The binder covers a patch made mostly of loops, with a little strand and helix, on an archaeal anaerobic ribonucleoside-triphosphate reductase activating protein. The surface mixes aromatic and aliphatic side chains with acidic ones.

Target sequence, possibly a single domain of the protein: MTENVTPSVIQHSEVVGGHSPHYFQDKIKIKGFLKTSFIDWDGYITAVVFLPMCNLRCPMCHNHEIVLTPEKYPDIPLEEIEKYLVENRDFIDGVVITGGEPTLHKGLPDFCRWLKNIGMMVKLDTNGTYPERLQHLIDDKLVDFIAMDIKAPLNDEAYRAVSGTSVDVENIRRSINIIMKSGLNYEFRTTVIPTFHTAEDMVEMAKSIEGAKLFVLQQFNPDNTLDPKLGKVEPYSREELEEIAKECKPFVSKVKVRA

Starting binder, a helical minibinder of 81 residues: MLKLLTAEQVIQLLLMAIGSEEGKKSAKEKLSKYTKEQKKAIWENAKANATEYAEEFGKEMKKFNVTPEEIEKLFKELAGL

Modelled complex:
Amino acid sequence: MTENVTPSVIQHSEVVGGHSPHYFQDKIKIKGFLKTSFIDWDGYITAVVFLPMCNLRCPMCHNHEIVLTPEKYPDIPLEEIEKYLVENRDFIDGVVITGGEPTLHKGLPDFCRWLKNIGMMVKLDTNGTYPERLQHLIDDKLVDFIAMDIKAPLNDEAYRAVSGTSVDVENIRRSINIIMKSGLNYEFRTTVIPTFHTAEDMVEMAKSIEGAKLFVLQQFNPDNTLDPKLGKVEPYSREELEEIAKECKPFVSKVKVRA
Amino acid sequence: MLKLLTAEQVIQLLLMAIGSEEGKKSAKEKLSKYTKEQKKAIWENAKANATEYAEEFGKEMKKFNVTPEEIEKLFKELAGL
Repeated sequence: MTENVTPSVIQHSEVVGGHSPHYFQDKIKIKGFLKTSFIDWDGYITAVVFLPMCNLRCPMCHNHEIVLTPEKYPDIPLEEIEKYLVENRDFIDGVVITGGEPTLHKGLPDFCRWLKNIGMMVKLDTNGTYPERLQHLIDDKLVDFIAMDIKAPLNDEAYRAVSGTSVDVENIRRSINIIMKSGLNYEFRTTVIPTFHTAEDMVEMAKSIEGAKLFVLQQFNPDNTLDPKLGKVEPYSREELEEIAKECKPFVSKVKVRA
Repeated sequence: MLKLLTAEQVIQLLLMAIGSEEGKKSAKEKLSKYTKEQKKAIWENAKANATEYAEEFGKEMKKFNVTPEEIEKLFKELAGL
């Protein structure tokens, strides 16, 4: 069927419940846009957006370029993202919001609402350092899935070592509790690195999220990290990660090795 | 009007289905929107364009250790053909 309808010149965004990108575009910047992914949200086909900046400096960060030097990368226009999502909404199930730390952006709630109005499910990746901002997103029903990193055992020294900055671990405990009480689907996730995480450390971390639906042990990738010295670290084998997962299993409903 | 899946979208669906049981279930659901005739057309179009995607699709098949015959069988299972 030949498409002979000329798009209306204006007002398409106003039809979407008054939440056009014009209203929040100064409060959020997008530095990366992966149009289609089947690996970033199990069972869903998603687009992925990468937000700049982070309040942490994790040595294993693979997004360090948009965290450290976001000004070197052009912004992705929200109009481009909208056009793609609208044109492909029969195939794309949702959007994964990741990158640096999405909760740093004042425009994040409006961006999530805008995505929901387009008909997208929303998955949020977060380091969990801003529990009040997570609570807001949950209360307003702006996210459908939260993947929260647990970087280390919940003490200030261990957390600082793995996150590269001082972290108030009470905020991490509050975010864990908020997510577990939210009624959402979620996972807690750790990138397991032999120089930072022993099996004993991982068990301690599993205890800190006792009763959680899902704890994911993510395989470490030594390539292109913020700290290039991690390039010399030999990752745990799959078998070693599975043994660690077995030790974590008593504390949570499910443990998954993601490699 | 429901647009038929492109060859690239079929490849993405098949890769999702290979990757997990959740992905397999979701792929079946996406195909369930189509009639039997539409599902056959979708598959025939994907096969006809296989050469265009052969290098990249072949890498993914080897990565997951699957054969072309297993891929056709998987699509037919997902589609209920």

All structures here are models, and every verdict on binding is computed from them rather than measured. Each design edits the parent, meaning the best binder so far, and is compared with it.

## Design 1: binder position 23

What does glutamine in place of Gly23, in the second helix, do?

Prediction: The edit is expected to impair binding, and the parent stays. Gly23 only grazes target Gly43, and with glutamine the model cannot place the binder reliably. There may be little room for a side chain so near the target loop, though no trustworthy pose confirms this.

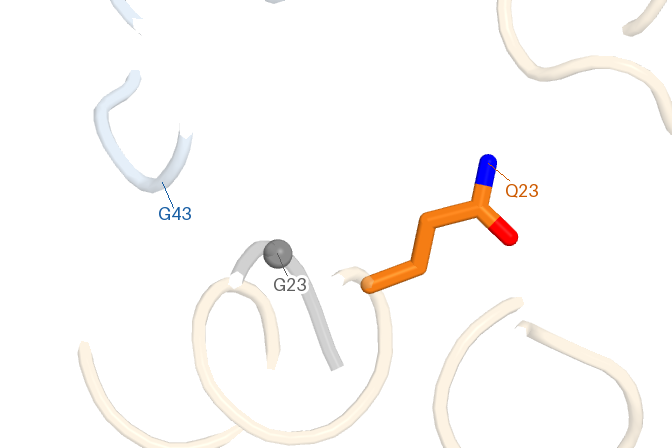
Glutamine in place of Gly23, overlaid on the parent's pose near target Gly43, with the old side chain gray, the new one orange and target residues blue. These views use one predicted model apiece and draw its polar contacts as dashes; the discussion ignores those that don't recur across predictions.

## Design 2: binder position 22

How does lysine in place of the neighboring Glu22 fare?

Prediction: It is predicted to improve binding, and this design becomes the parent. Glu22 hardly reaches target Gly43, whereas lysine lies against both Asp42 and Gly43. Binder Gln9 and Ser20 also gain hydrogen bonds to target Asn88 and Asp42, respectively. A positive charge probably suits this acidic loop better, although no salt bridge appears.

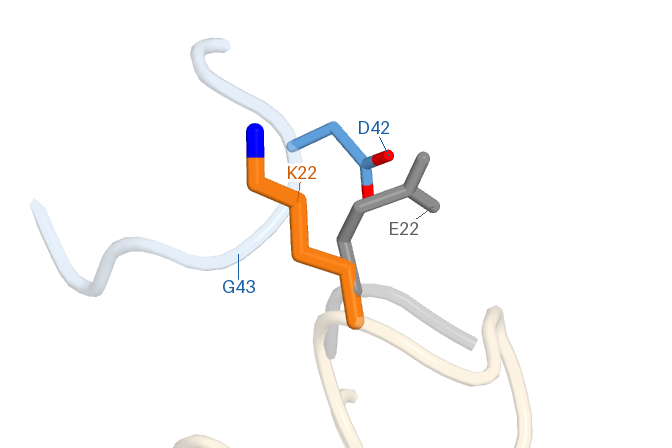
Lysine in place of Glu22, with target Asp42 and Gly43.

## Design 3: binder position 13

Leu13 sits in the first helix. What if glutamine takes its place?

Prediction: The change is predicted to impair binding severely and is dropped. Leucine rests against target Phe91, while the glutamine design has no dependable pose. The side chains are similar in size, so the likely cost is putting a polar amide where a hydrocarbon covered an aromatic ring.

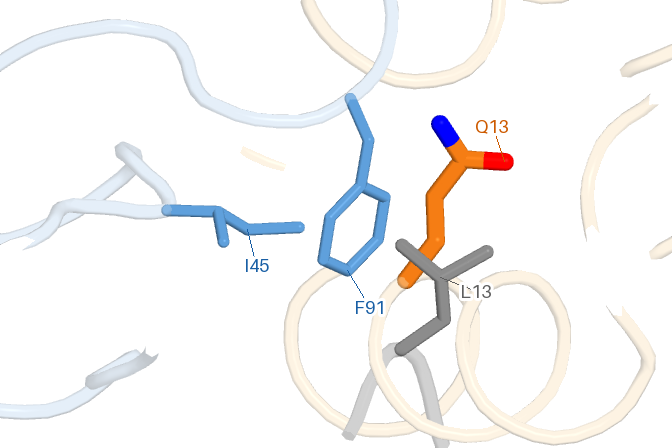
Glutamine in place of Leu13, with target Ile45 and Phe91.

## Design 4: binder positions 12 and 16

What follows from glutamate in place of both Gln12 and Met16, a turn apart in the first helix?

Prediction: Together they are expected to impair binding greatly, so the parent stands. Gln12 contacts target Thr36, and Met16 nestles against Phe38, Tyr44 and Ile45. With the glutamates, the binder's placement becomes uncertain. Burying charge in this hydrophobic patch is plausibly costly, but the blame cannot be divided between the edits.

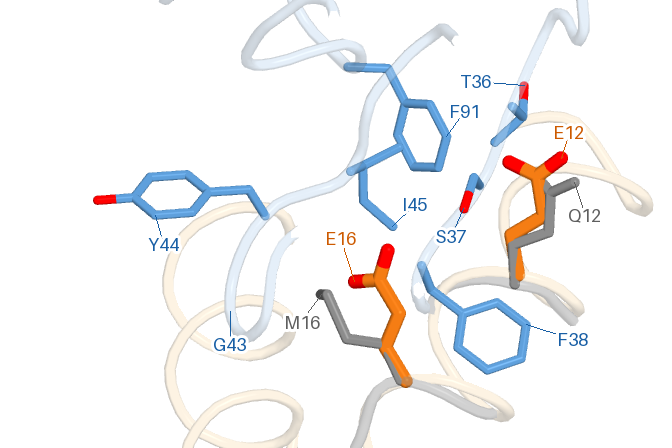
Glutamate in place of Gln12 and Met16, overlaid on the parent's pose near target Thr36, Phe38, Tyr44 and Ile45.

## Design 5: binder position 19

What is the effect of isoleucine in place of Gly19, at the end of the first helix?

Prediction: The models have this edit improving binding, and it is carried forward. Glycine makes no lasting contact, but isoleucine reaches target Phe38, and binder Met16 now also meets Gly43. The branched hydrocarbon seems to fill unused space beside the ring.

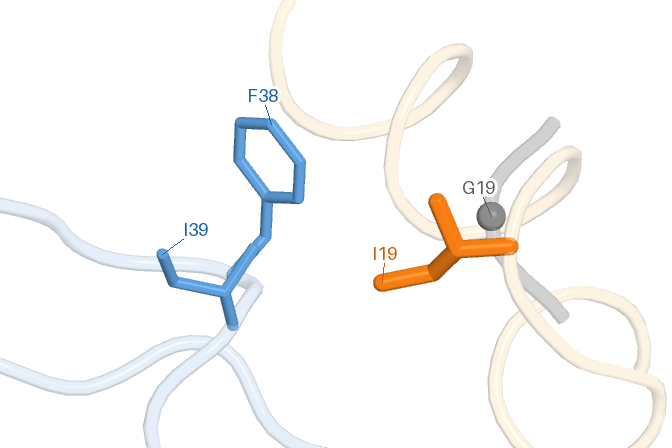
Isoleucine in place of Gly19, with target Phe38 and Ile39.

## Design 6: binder position 16

How does the first helix respond to tyrosine in place of Met16?

Prediction: Tyrosine is predicted to impair binding sharply and is not kept. Methionine touches target Phe38, Gly43, Tyr44 and Ile45; tyrosine retains only Phe38 and Ile45. Binder Leu15 and Ile19 lose Phe38, and Ser20 loses its hydrogen bond to Asp42. A new salt bridge from Lys22 to target Asp42 and a contact from Lys30 to Phe91 do not compensate. The rigid ring probably fits poorly where a flexible chain could adapt.

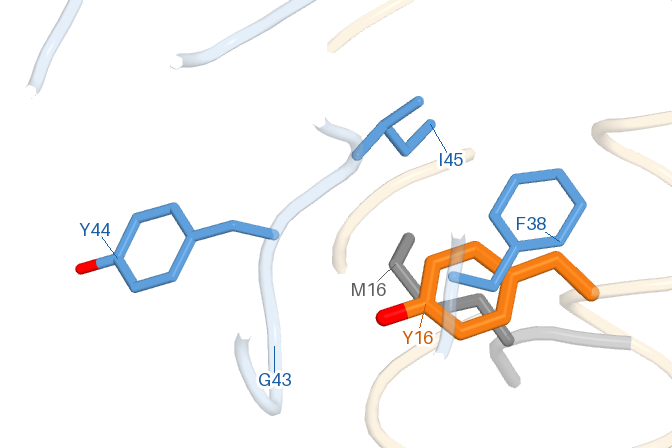
Tyrosine in place of Met16, with target Phe38, Gly43, Tyr44 and Ile45.

## Design 7: binder position 16

And what about serine in place of Met16?

Prediction: Serine is also expected to impair binding heavily, so methionine stays. Of methionine's target partners, it keeps only Phe38. Binder Lys30 now leans on target Phe91 but loses its hydrogen bond to that residue's backbone. Taken with tyrosine, this suggests that the site needs a side chain both long and pliable.

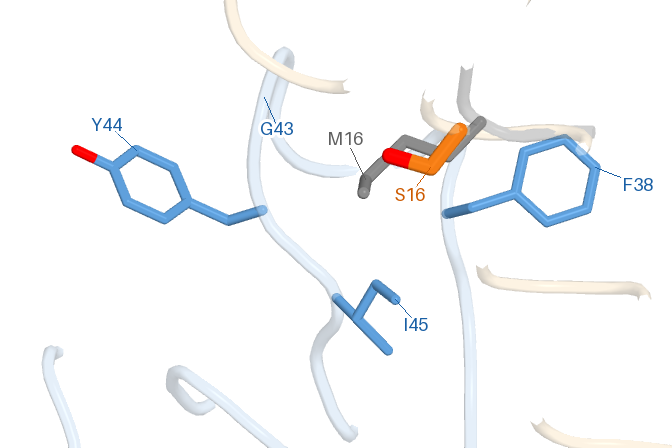
Serine in place of Met16, with target Phe38, Gly43, Tyr44 and Ile45.

## Design 8: binder position 60

What comes of aspartate in place of Glu60, in the third helix?

Prediction: Modeled binding is essentially unchanged, and the parent is retained. Neither residue holds a steady contact with the target. Shortening the side chain while keeping its charge apparently matters little here.

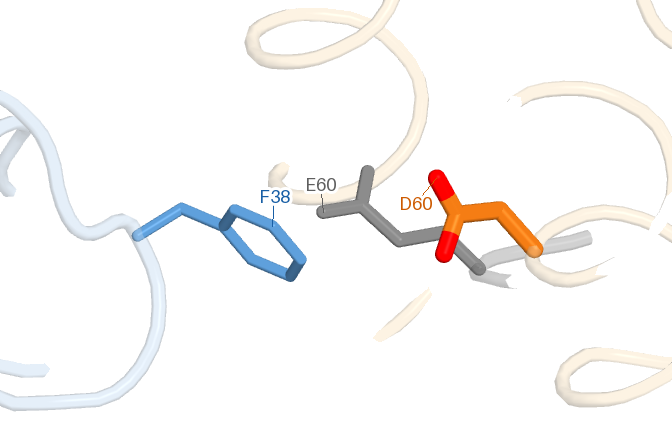
Aspartate in place of Glu60, with target Phe38.

## Design 9: binder position 5

Leu5 lies in the loop before the first helix. What happens with glutamate in its place?

Prediction: This edit is predicted to impair binding by a wide margin and is discarded. Leucine lies on target Phe91, but glutamate finds no stable partner. Binder Leu4 moves onto Phe91, while Met16 loses target Gly43. A carboxylate is probably a poor cover for the ring, particularly with the target's acidic Asp90 next door.

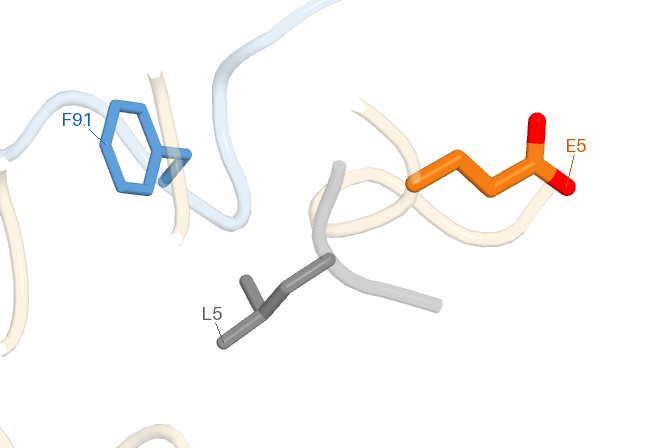
Glutamate in place of Leu5, with target Phe91.

## Design 10: binder positions 50, 56 and 60

How does the third helix fare with serine in place of Ala50, lysine in place of Glu56 and aspartate in place of Glu60?

Prediction: The combination is predicted to improve binding and becomes the parent. Positions 50 and 56 have no steady target contact before or after, and Asp60 merely brushes target Phe38, so the contacts do not explain the gain. Aspartate alone made no clear difference earlier. Less negative charge might help near an acidic surface, but no single edit can be credited.

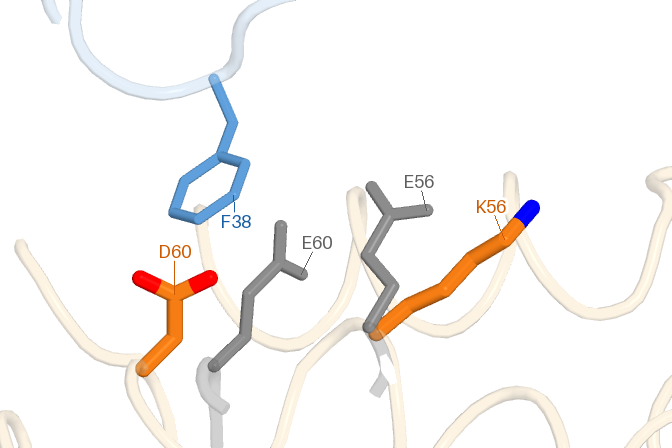
Lysine in place of Glu56 and aspartate in place of Glu60, with target Phe38.

## Design 11: binder position 26

What does aspartate in place of Ser26, in the second helix, do?

Prediction: It is expected to impair binding badly, and serine stays. Serine hydrogen-bonds to the backbone of target Gly43, whereas aspartate only skims Gly43 and Tyr44. Binder Lys30 also loses its bond to the Phe91 backbone, and Leu2 leaves target Asp90. Serine's hydroxyl likely donates to a backbone carbonyl, which a charged carboxylate cannot do.

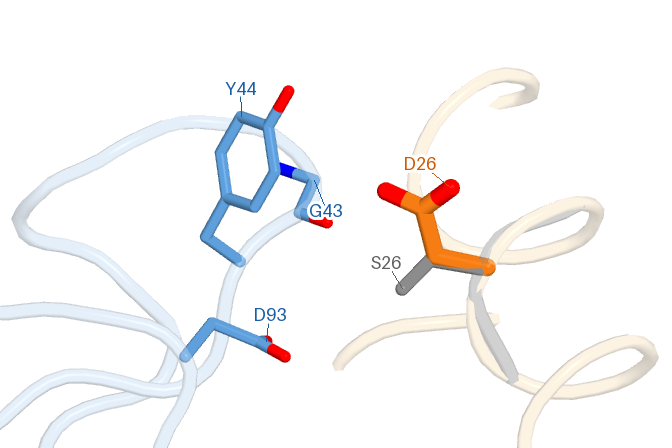
Aspartate in place of Ser26, with target Gly43, Tyr44 and Asp93.

## Design 12: binder positions 2 and 5

What results from glycine in place of Leu2 and tyrosine in place of Leu5, both in the opening loop?

Prediction: The pair leaves predicted binding about level, and neither edit is adopted. Glycine gives up Leu2's contact with target Asp90. Tyrosine keeps the contact with Phe91 and adds a hydrogen bond to the Asp90 backbone, as does binder Lys33. Gains and losses may cancel, and an aromatic ring appears acceptable at position 5.

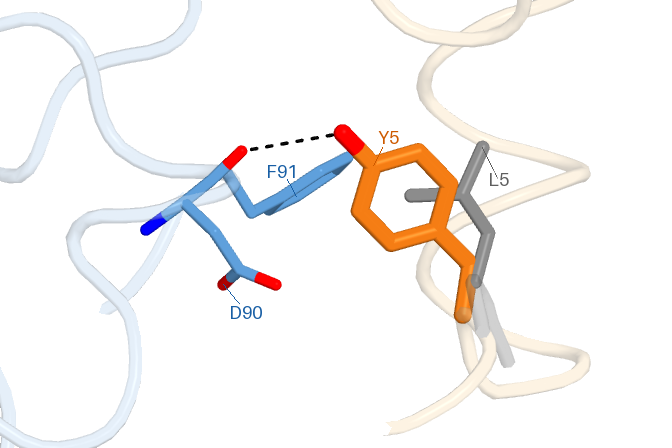
Tyrosine in place of Leu5, with target Asp90 and Phe91.

## Design 13: binder positions 12 and 18

How do asparagine in place of Gln12 and valine in place of Ile18 affect the first helix's interface?

Prediction: These edits are predicted to improve binding, and both pass into the new parent. Gln12 touches target Thr36 and Phe38, while the shorter asparagine keeps only Thr36. Position 18 stays clear of the target throughout. The contacts offer no evident reason for the gain, and neither edit is tested alone.

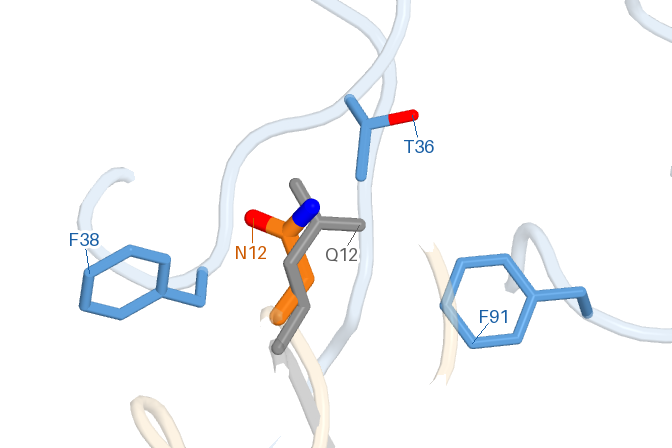
Asparagine in place of Gln12, with target Thr36, Phe38 and Phe91.

## Design 14: binder positions 12, 19 and 23

What happens across the first two helices with threonine in place of Asn12, tyrosine in place of Ile19 and isoleucine in place of Gly23?

Prediction: The set is expected to impair binding greatly and is rejected. Position 12 trades target Thr36 for Phe38, and tyrosine loses Ile19's hold on Phe38 and Ile39. Ile23 presses on Gly43 and Tyr44, where glycine only grazed Asp42 and Gly43.

The binder shifts: Leu13, Leu15 and Met16 lose target Ile45, Phe38 and Gly43, respectively, although Lys30 gains a contact with Phe91. Added bulk at 19 or 23 may pry the interface apart, but the edits cannot be separated.

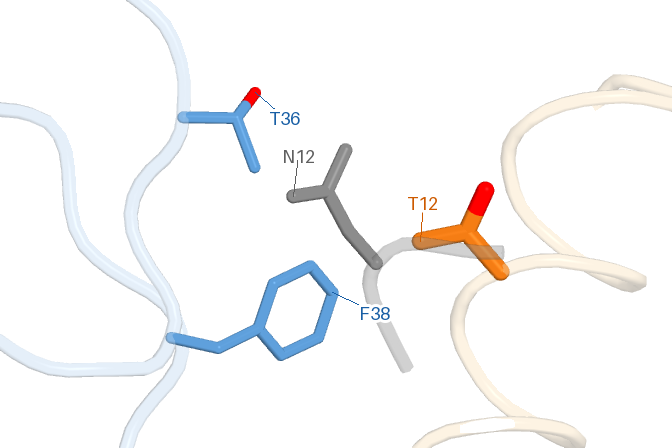
Threonine in place of Asn12, with target Thr36 and Phe38.

## Design 15: binder positions 5, 15 and 64

What follows from glycine in place of Leu5 in the opening loop, alanine in place of Leu15 in the first helix and glutamate in place of Phe64 in the third?

Prediction: The models show these edits impairing binding severely, and the parent remains. Leu5 covers target Phe91, while Leu15 and Phe64 flank Phe38. Without them, no reliable pose emerges. Stripping hydrophobic cover from both rings is a likely cause, though each edit's share is unknown.

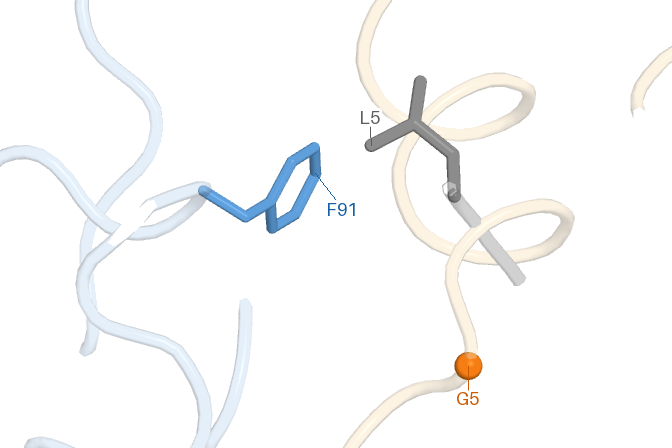
Glycine in place of Leu5, overlaid on the parent's pose near target Phe91.

## Design 16: binder position 30

How does leucine in place of Lys30, in the second helix, fare?

Prediction: Leucine is predicted to impair binding strongly, so lysine is kept. Lysine forms a salt bridge with target Asp93 and a hydrogen bond to the Phe91 backbone. Leucine's side chain can make neither, which probably explains why the model no longer settles on a pose.

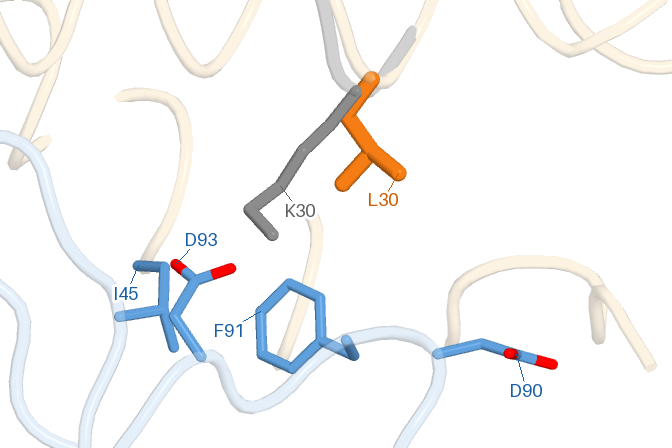
Leucine in place of Lys30, overlaid on the parent's pose near target Ile45, Asp90, Phe91 and Asp93.

## Design 17: binder positions 13 and 20

What comes of methionine in place of Leu13, in the first helix, with phenylalanine in place of Ser20, in the loop after it?

Prediction: The pair is expected to impair binding substantially and is dropped. Position 13 moves from target Ile45 to Phe91. Phenylalanine spreads over Phe38, Ile39 and Asp42 but forfeits serine's hydrogen bond to Asp42.

Binder Lys30 gains a contact with Phe91, yet Leu2 loses Asp90, Ile19 loses Ile39, and Ser26 loses its bond to the Gly43 backbone. The new packing seems not to repay these losses, though either edit could be responsible.

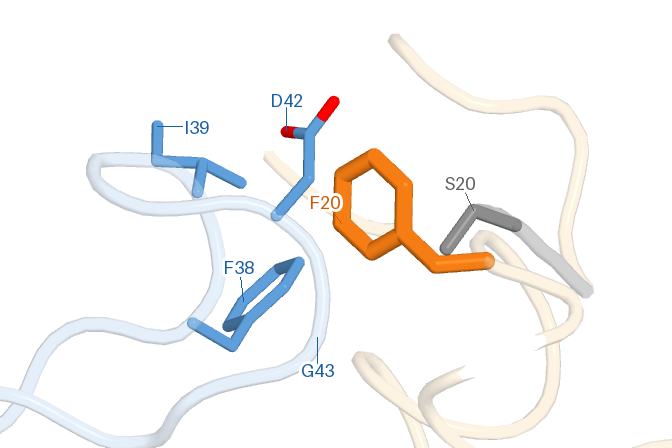
Phenylalanine in place of Ser20, with target Phe38, Ile39, Asp42 and Gly43.

## What this target wants from a binder

The best binder overall is design 13, which carries Asn12, Val18, Ile19, Lys22, Ser50, Lys56 and Asp60. It is predicted to bind far better than the starting binder, and its interface is modeled with confidence.

Final sequence: MLKLLTAEQVINLLLMAVISEKGKKSAKEKLSKYTKEQKKAIWENAKANSTEYAEKFGKDMKKFNVTPEEIEKLFKELAGL

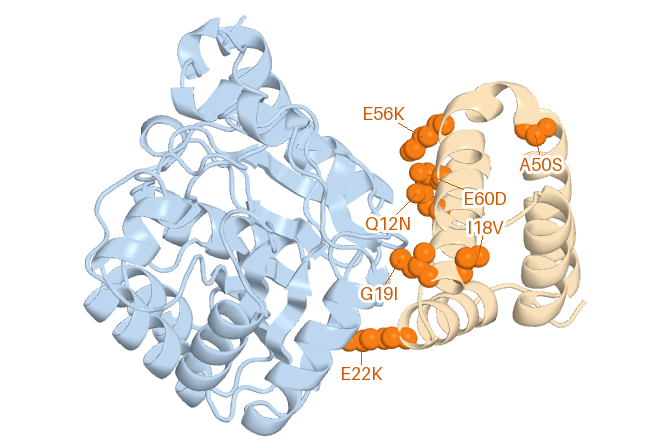
The final complex, with the target pale blue, the binder pale orange and the side chains that differ from the start as orange spheres.

The predictions favor hydrophobic cover for the target's Phe38, Ile45 and Phe91. Binder Leu15, Ile19 and Phe64 gather around Phe38, and the long, flexible Met16 spans from Phe38 to Ile45. Leu13 sits on Ile45, while position 5 covers Phe91 with leucine or possibly tyrosine.

Around this core, they favor hydrogen-bond donors and positive charge. Binder Lys30 engages target Asp93 and the Phe91 backbone, and Lys22 lies beside Asp42. The small hydroxyl-bearing Ser20 and Ser26 bond to Asp42 and the Gly43 backbone, respectively, while Gln9 bonds to Asn88 and Asn12 rests on Thr36.

They disfavor acidic residues at binder positions 5, 22 and 26, glutamine at 13, a rigid ring or a short polar side chain at 16, and a hydrocarbon in place of Lys30. Position 23 looks safest as glycine.